# Shaping a minibinder against a Bacteroidota helix-turn-helix protein

The target was a helix-turn-helix protein from Bacteroidota, or possibly one domain of it.

Target sequence: MANKSEEILYREMSEIDYLLILHIKELRIKKGITQLQLSQKMKLADGFVSKVETLSERAKYSIRHLPLLAKVLGVEIKDVIPSKSATYDLVVLTLRKTNKINNDGSISVKKVVEVINIEPANQLES

Starting binder: MTLDEFVEEGEELVKKAPEKHQKYYSSLLNNIKAHGLKGYAELYEHIAENNLKFLGREKEKDPAAERFLELVIKYLKEKRQ

Backbone model:
Amino acid sequence: MANKSEEILYREMSEIDYLLILHIKELRIKKGITQLQLSQKMKLADGFVSKVETLSERAKYSIRHLPLLAKVLGVEIKDVIPSKSATYDLVVLTLRKTNKINNDGSISVKKVVEVINIEPANQLES
Amino acid sequence: MTLDEFVEEGEELVKKAPEKHQKYYSSLLNNIKAHGLKGYAELYEHIAENNLKFLGREKEKDPAAERFLELVIKYLKEKRQ
Repeated sequence: MANKSEEILYREMSEIDYLLILHIKELRIKKGITQLQLSQKMKLADGFVSKVETLSERAKYSIRHLPLLAKVLGVEIKDVIPSKSATYDLVVLTLRKTNKINNDGSISVKKVVEVINIEPANQLES
Repeated sequence: MTLDEFVEEGEELVKKAPEKHQKYYSSLLNNIKAHGLKGYAELYEHIAENNLKFLGREKEKDPAAERFLELVIKYLKEKRQ
């Protein structure tokens, strides 16, 4: 039986990459498509979308993925682009990683990750 | 609600949260103060909404943190208009 734990992680990434990941996740969910289904429809590794959306991993979408996302999600390329413009170049995400709670209330060995803060990457030096 | 009123009420709620988490909520409050109204409001609102959902799934409840996040969401929705 797994013990409940909490881990705080920090990830530096470009703001536009983060906004893109959020936007595609929301669009995927709105369309009723699972992470696995999206990976398979894009003809990528089964875990690709899951790794991108986890945020504690380094994976992200690249420019070549944008037309694939549009095709698979049934939207125009402009709809794949986040509507919010990036304000900063680089940001630091504060991530809270904890154990998943199973349907029976027990603590899983599996982890879930949540973003609890975002700030410009050079804020610590100012 | 003014920015000053938001910050004052937010600081009081953060003080009531568990000490181990106060750093993160205080940092979020300060980042909203510094950056939220310069086109960043929607992003902070999204972060706060996700955190509130996350806290709602936890067995150990943190009502001060939930009220803080609710305050953040309410304030940012008001200013986004």

All structures and binding effects here were computed rather than measured, and would need experiments to confirm them.

## Along the target's strands

The first mutant combined N31R in the binder's second helix with N51I in its third, and was predicted to bind more weakly than the start, which remained the working design. Asn31 had hydrogen-bonded to target Asn117 and Glu119, while Asn51 had bonded to the backbone of target Val115 and leaned on Ile116. The mutant had no reliable placement. Losing those amides may explain this, but the two swaps could not be separated.

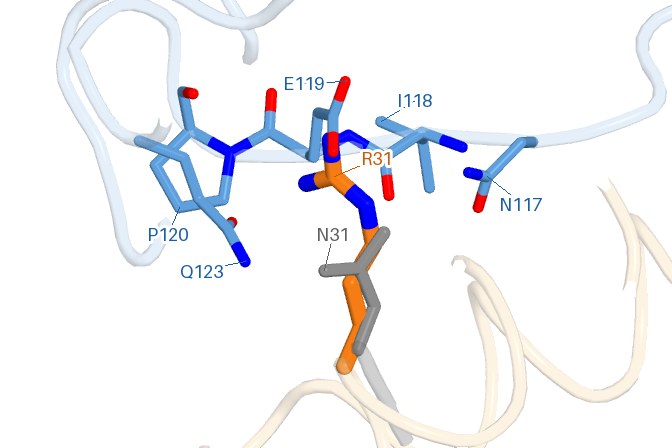
N31R laid onto the earlier pose near target Asn117 and Glu119, with the old side chain gray, the new one orange and target residues blue. Here and below, any dashes link polar atoms that lie close in one sampled model; the text goes by what most predictions agree on, which may be fewer bonds.

F54Y, in the third helix, likely made the binder neither tighter nor looser, and was dropped. Phe54 had rested against target Arg96, Thr98 and Glu114. Tyrosine kept the Arg96 contact and hydrogen-bonded to target Glu6, while binder Asn51 gained a bond to the target's Ile116 backbone and binder Arg57 a salt bridge to Glu114. Polar gains perhaps just offset the lost packing.

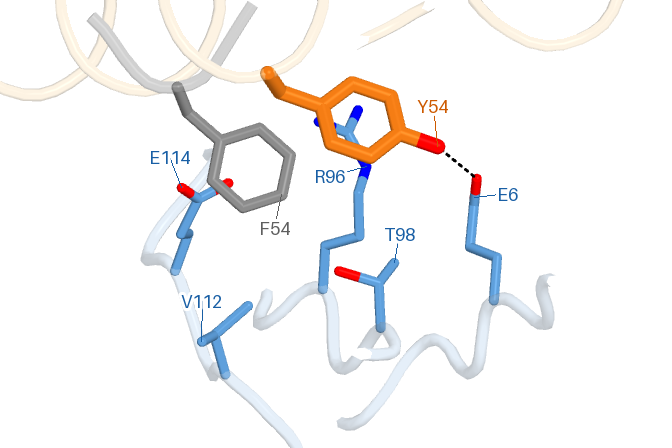
F54Y with target Glu6, Arg96, Thr98 and Glu114.

## The binder's loop and third helix

The Y40W mutant, altered in the loop between the second and third helices, showed better predicted binding and became the working design. Tyr40 had hydrogen-bonded to target Glu15 and packed against it and Tyr88. Tryptophan preserved all that and also reached target Val91, Ile118, Glu119 and Pro120; elsewhere, binder Arg57 paired with target Glu114. The larger indole apparently covered a mostly nonpolar patch while still offering a hydrogen-bond donor.

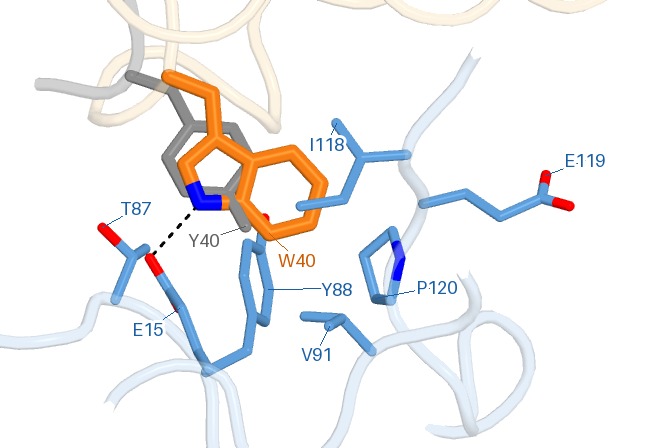
Y40W among target Glu15, Tyr88, Val91, Ile118 and Pro120.

Built from that design, L43K, in the third helix, was predicted to be much the weaker binder and was discarded. Leu43 had lain against target Leu19, and with lysine no convincing complex emerged. The likely cost was pushing a charge into a hydrophobic contact.

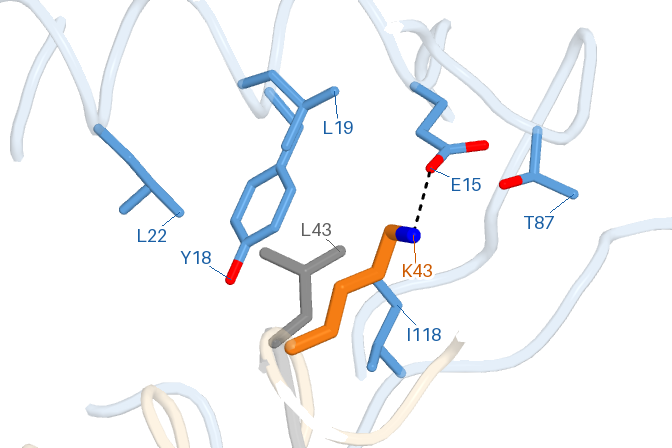
L43K near target Tyr18, Leu19 and Leu22.

N50F, further along that helix, likely made the binder far looser, so asparagine stayed. Asn50 had only grazed target Glu114, yet the mutant could not be placed with confidence. So light a contact explains little, though the ring may have been too bulky or too nonpolar here.

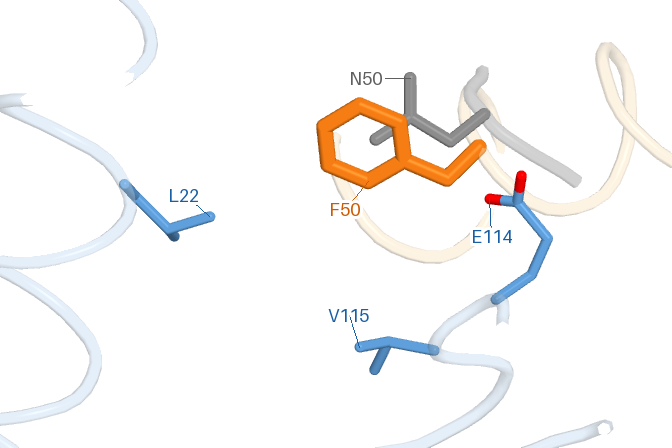
N50F laid onto the earlier pose, with target Leu22, Glu114 and Val115.

The third-helix double mutant I47K with F54E showed far poorer predicted binding and was rejected. Ile47 had nestled along the target strand from Val115 to Ile118, and Phe54 against target Arg96 and Glu114. No dependable binding mode remained. Both swaps put charges in place of hydrophobic packing, and this mutant could not apportion the damage.

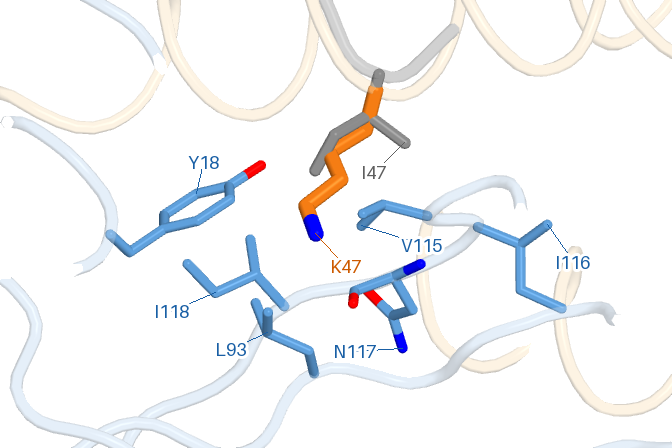
I47K laid onto the earlier pose beside target Val115 through Ile118.

I47Q, made alone on the working design, also gave a much weaker binder in the prediction and was set aside. Isoleucine's packing along the strand again gave way to an uncertain placement. Because glutamine is neutral, the position seemed to need a hydrophobic side chain, and merely avoiding charge was not enough.

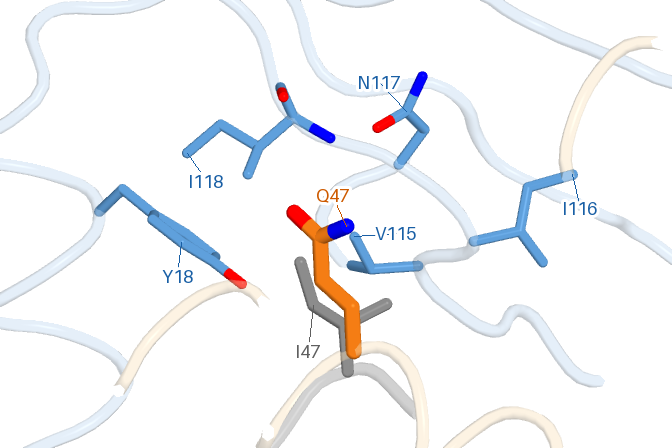
I47Q laid onto the earlier pose, with target Tyr18 and Val115 through Ile118.

N50S likely left the binder neither tighter nor looser, and was not kept. Serine hydrogen-bonded to target Glu114, which asparagine had merely brushed. Taken with N50F, this suggested a site suited to small polar residues, where a new bond may barely repay the water it displaces.

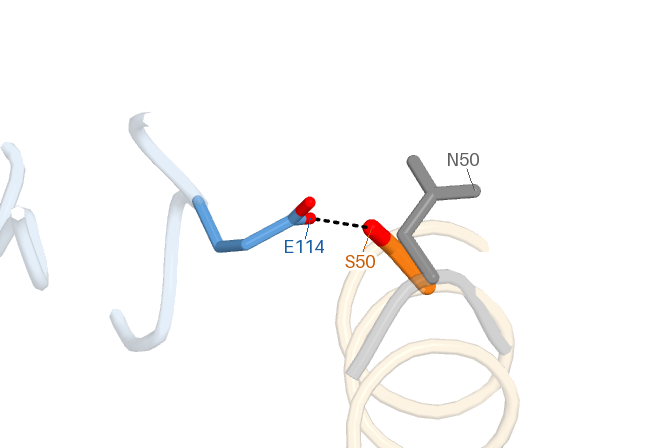
N50S beside target Glu114.

The loop mutant G39Q showed essentially unchanged predicted binding, and glycine stayed. Glutamine turned a glancing contact with target Thr87 into a hydrogen bond. Meanwhile binder Asn51 lost a bond to target Arg96, and binder Arg57 its salt bridge to target Glu114, possibly cancelling the gain.

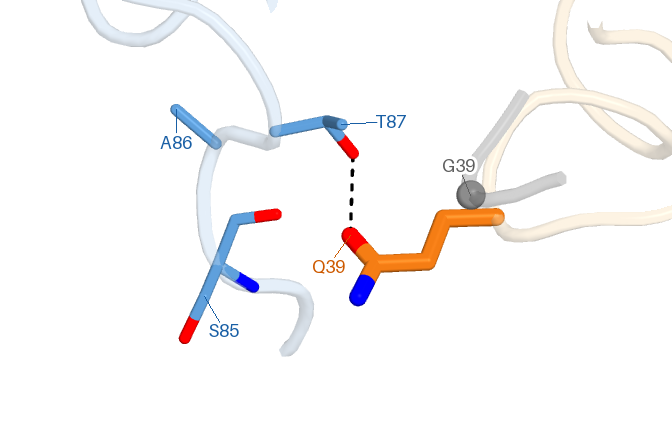
G39Q with target Ser85, Ala86 and Thr87.

## Opposite the target's Pro120

The H35F mutant, in the second helix, was built from the working design and predicted to be much the stronger binder. His35 had no persistent partner in that design, whereas phenylalanine settled against target Pro120 and Gln123. Aromatic rings pack well on proline, which plausibly accounts for the gain. The swap was carried forward alongside Y40W.

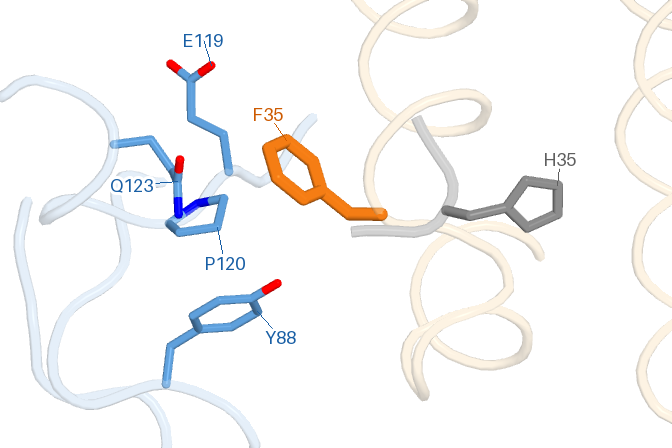
H35F with the old binder laid onto the new pose, near target Tyr88, Pro120 and Gln123.

F35S, at the same site, likely made the binder far looser and was rejected. Serine gave up the packing on target Pro120 and Gln123 and only skimmed Tyr88. Binder Leu28 also left target Asn117. New contacts, from the binder's Lys38 backbone to target Thr87 and from binder Leu43 to target Tyr18, apparently could not replace the ring.

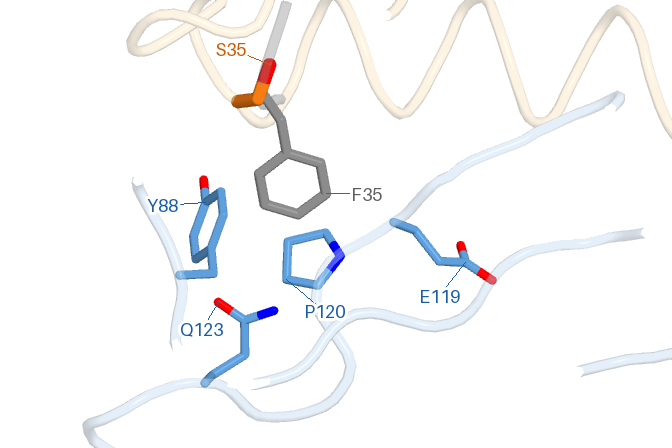
F35S with target Tyr88, Pro120 and Gln123.

## The margins of the interface

The H46Q mutant, in the third helix, showed better predicted binding and became the working design. His46 had scarcely reached target Leu22, and glutamine made no lasting contact, so the contacts do not explain the improvement.

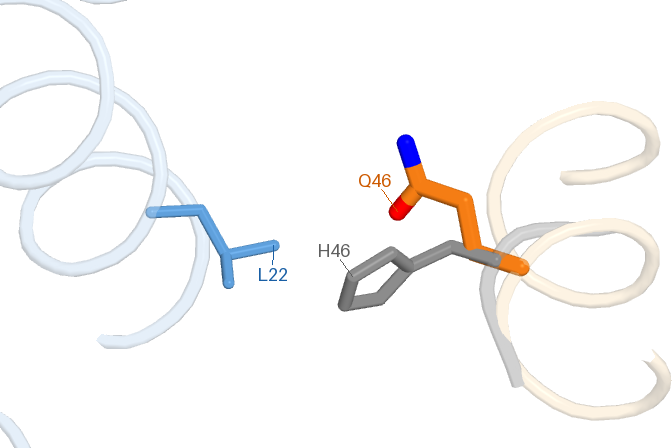
H46Q near target Leu22.

Y24L in the second helix and K53S in the third were built together on that design, giving the stronger predicted binder. Tyr24 had leaned on target Ile8, whereas leucine met target Ile116. Binder position 53 had no steady partner before or after, and binder Asn50 gained packing against target Glu114. Leucine may have suited the strand's aliphatic surface, but neither swap was tested alone. Both were carried forward.

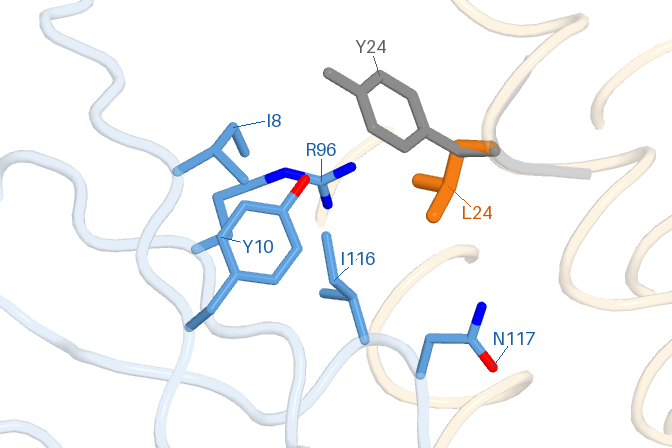
Y24L with target Ile8, Ile116 and Asn117.

G39Q, tried in this newer background, likely made binding neither tighter nor looser and was again left out. The binder's Gly39 backbone had hydrogen-bonded to target Lys84, while glutamine just brushed target Thr87, and binder Phe54 slipped off target Thr98. The precise contacts of this loop position seemed to matter little.

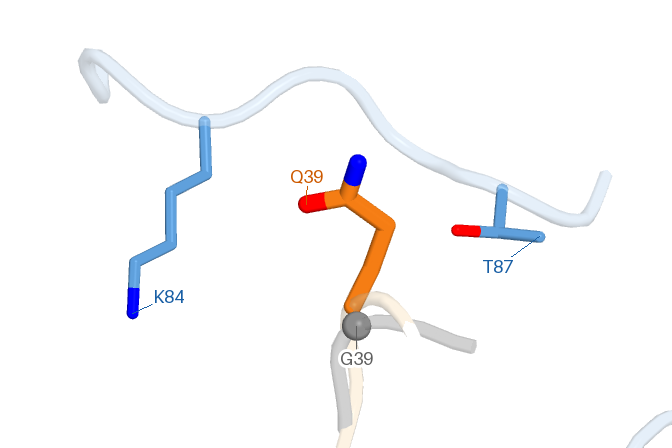
G39Q with target Lys84 and Thr87.

## The second helix and its adjoining loop

The N31E mutant showed far poorer predicted binding and was discarded. Asn31 had hydrogen-bonded to target Asn117, Glu119 and the backbone of Ile118, and with glutamate no trustworthy complex formed. Glutamate is longer, lacks the amide donor and would face the like charge of Glu119. Since arginine had also fared poorly, albeit with a second swap, a compact neutral amide was probably what fitted.

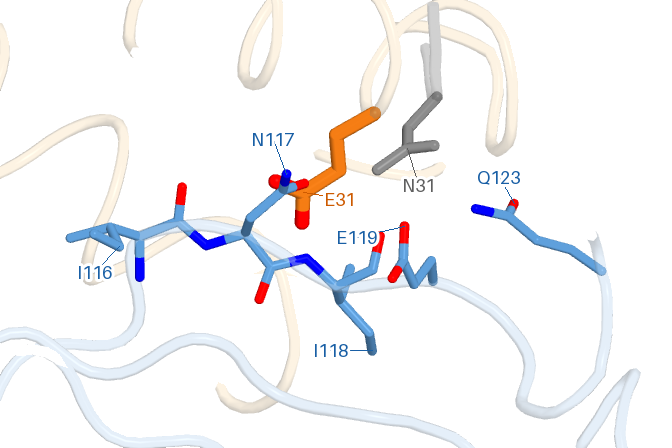
N31E laid onto the earlier pose, with target Asn117, Ile118 and Glu119.

The loop reversion W40Y, built from the working design, was predicted to be much the weaker binder, so tryptophan stayed. Tyrosine held on to target Glu15 and Tyr88 but traded Val91, Ile118, Glu119 and Pro120 for Lys84 and Thr87, hydrogen-bonding to the latter. Binder Leu24 picked up target Asn117, while binder Gly39 and Phe54 lost target Lys84 and Thr98, respectively. This reinforced the inference that the indole's reach mattered more than an extra polar bond.

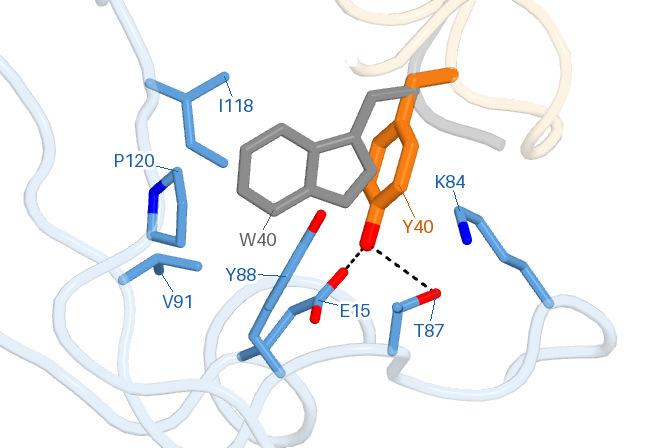
W40Y among target Glu15, Lys84, Thr87, Tyr88, Val91 and Ile118.

The reversion F35H likely made the binder looser and was not adopted. Phe35 had by now been packing against target Tyr88, Pro120 and Gln123. Histidine kept Tyr88 and Pro120, even hydrogen-bonding to the tyrosine, but lost Gln123. A larger, less polar ring appeared to suit this surface better.

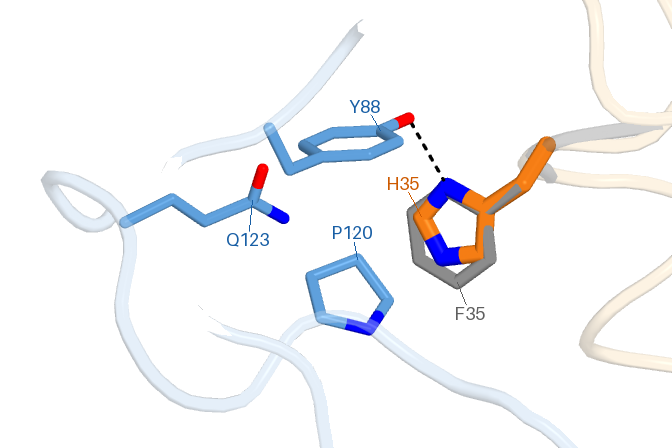
F35H with target Tyr88, Pro120 and Gln123.

## The interface as a whole

The best design carried Y24L, H35F, Y40W, H46Q and K53S. It was predicted to bind far better than the start, with a confidently modelled interface.

Final binder: MTLDEFVEEGEELVKKAPEKHQKLYSSLLNNIKAFGLKGWAELYEQIAENNLSFLGREKEKDPAAERFLELVIKYLKEKRQ

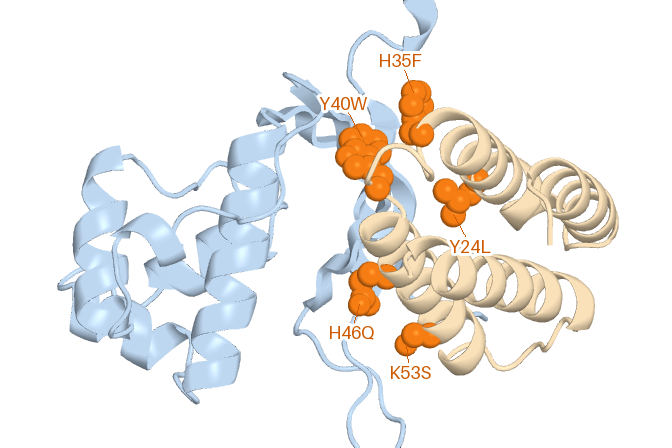
The final complex, with the target pale blue, the binder pale orange and side chains that differ from the start as orange spheres.

The predictions favored a binder that covered the target strand from Glu114 to Pro120 and the neighboring Glu15 and Tyr88. On the binder, that meant tryptophan at 40 for broad packing plus a hydrogen bond, phenylalanine at 35 against the target's proline, aliphatic residues at 43 and 47, and asparagine at 31 to bond with the strand. Binder Tyr44, Asn50 and Asn51 also hydrogen-bonded to the strand's backbone in the final model, while binder Arg57 and Glu58 formed salt bridges with target Glu114 and Lys4.

Elsewhere on the binder, position 54 accepted phenylalanine or tyrosine, 50 asparagine or serine, and 39 glycine or glutamine. Gln46 was favored for unclear reasons, and Leu24 and Ser53 were favored as a pair. The predictions argued against charge at 31 or 43, polar residues at 47, a bulky ring at 50, and smaller side chains at 35 or 40, even when they offered an extra hydrogen bond.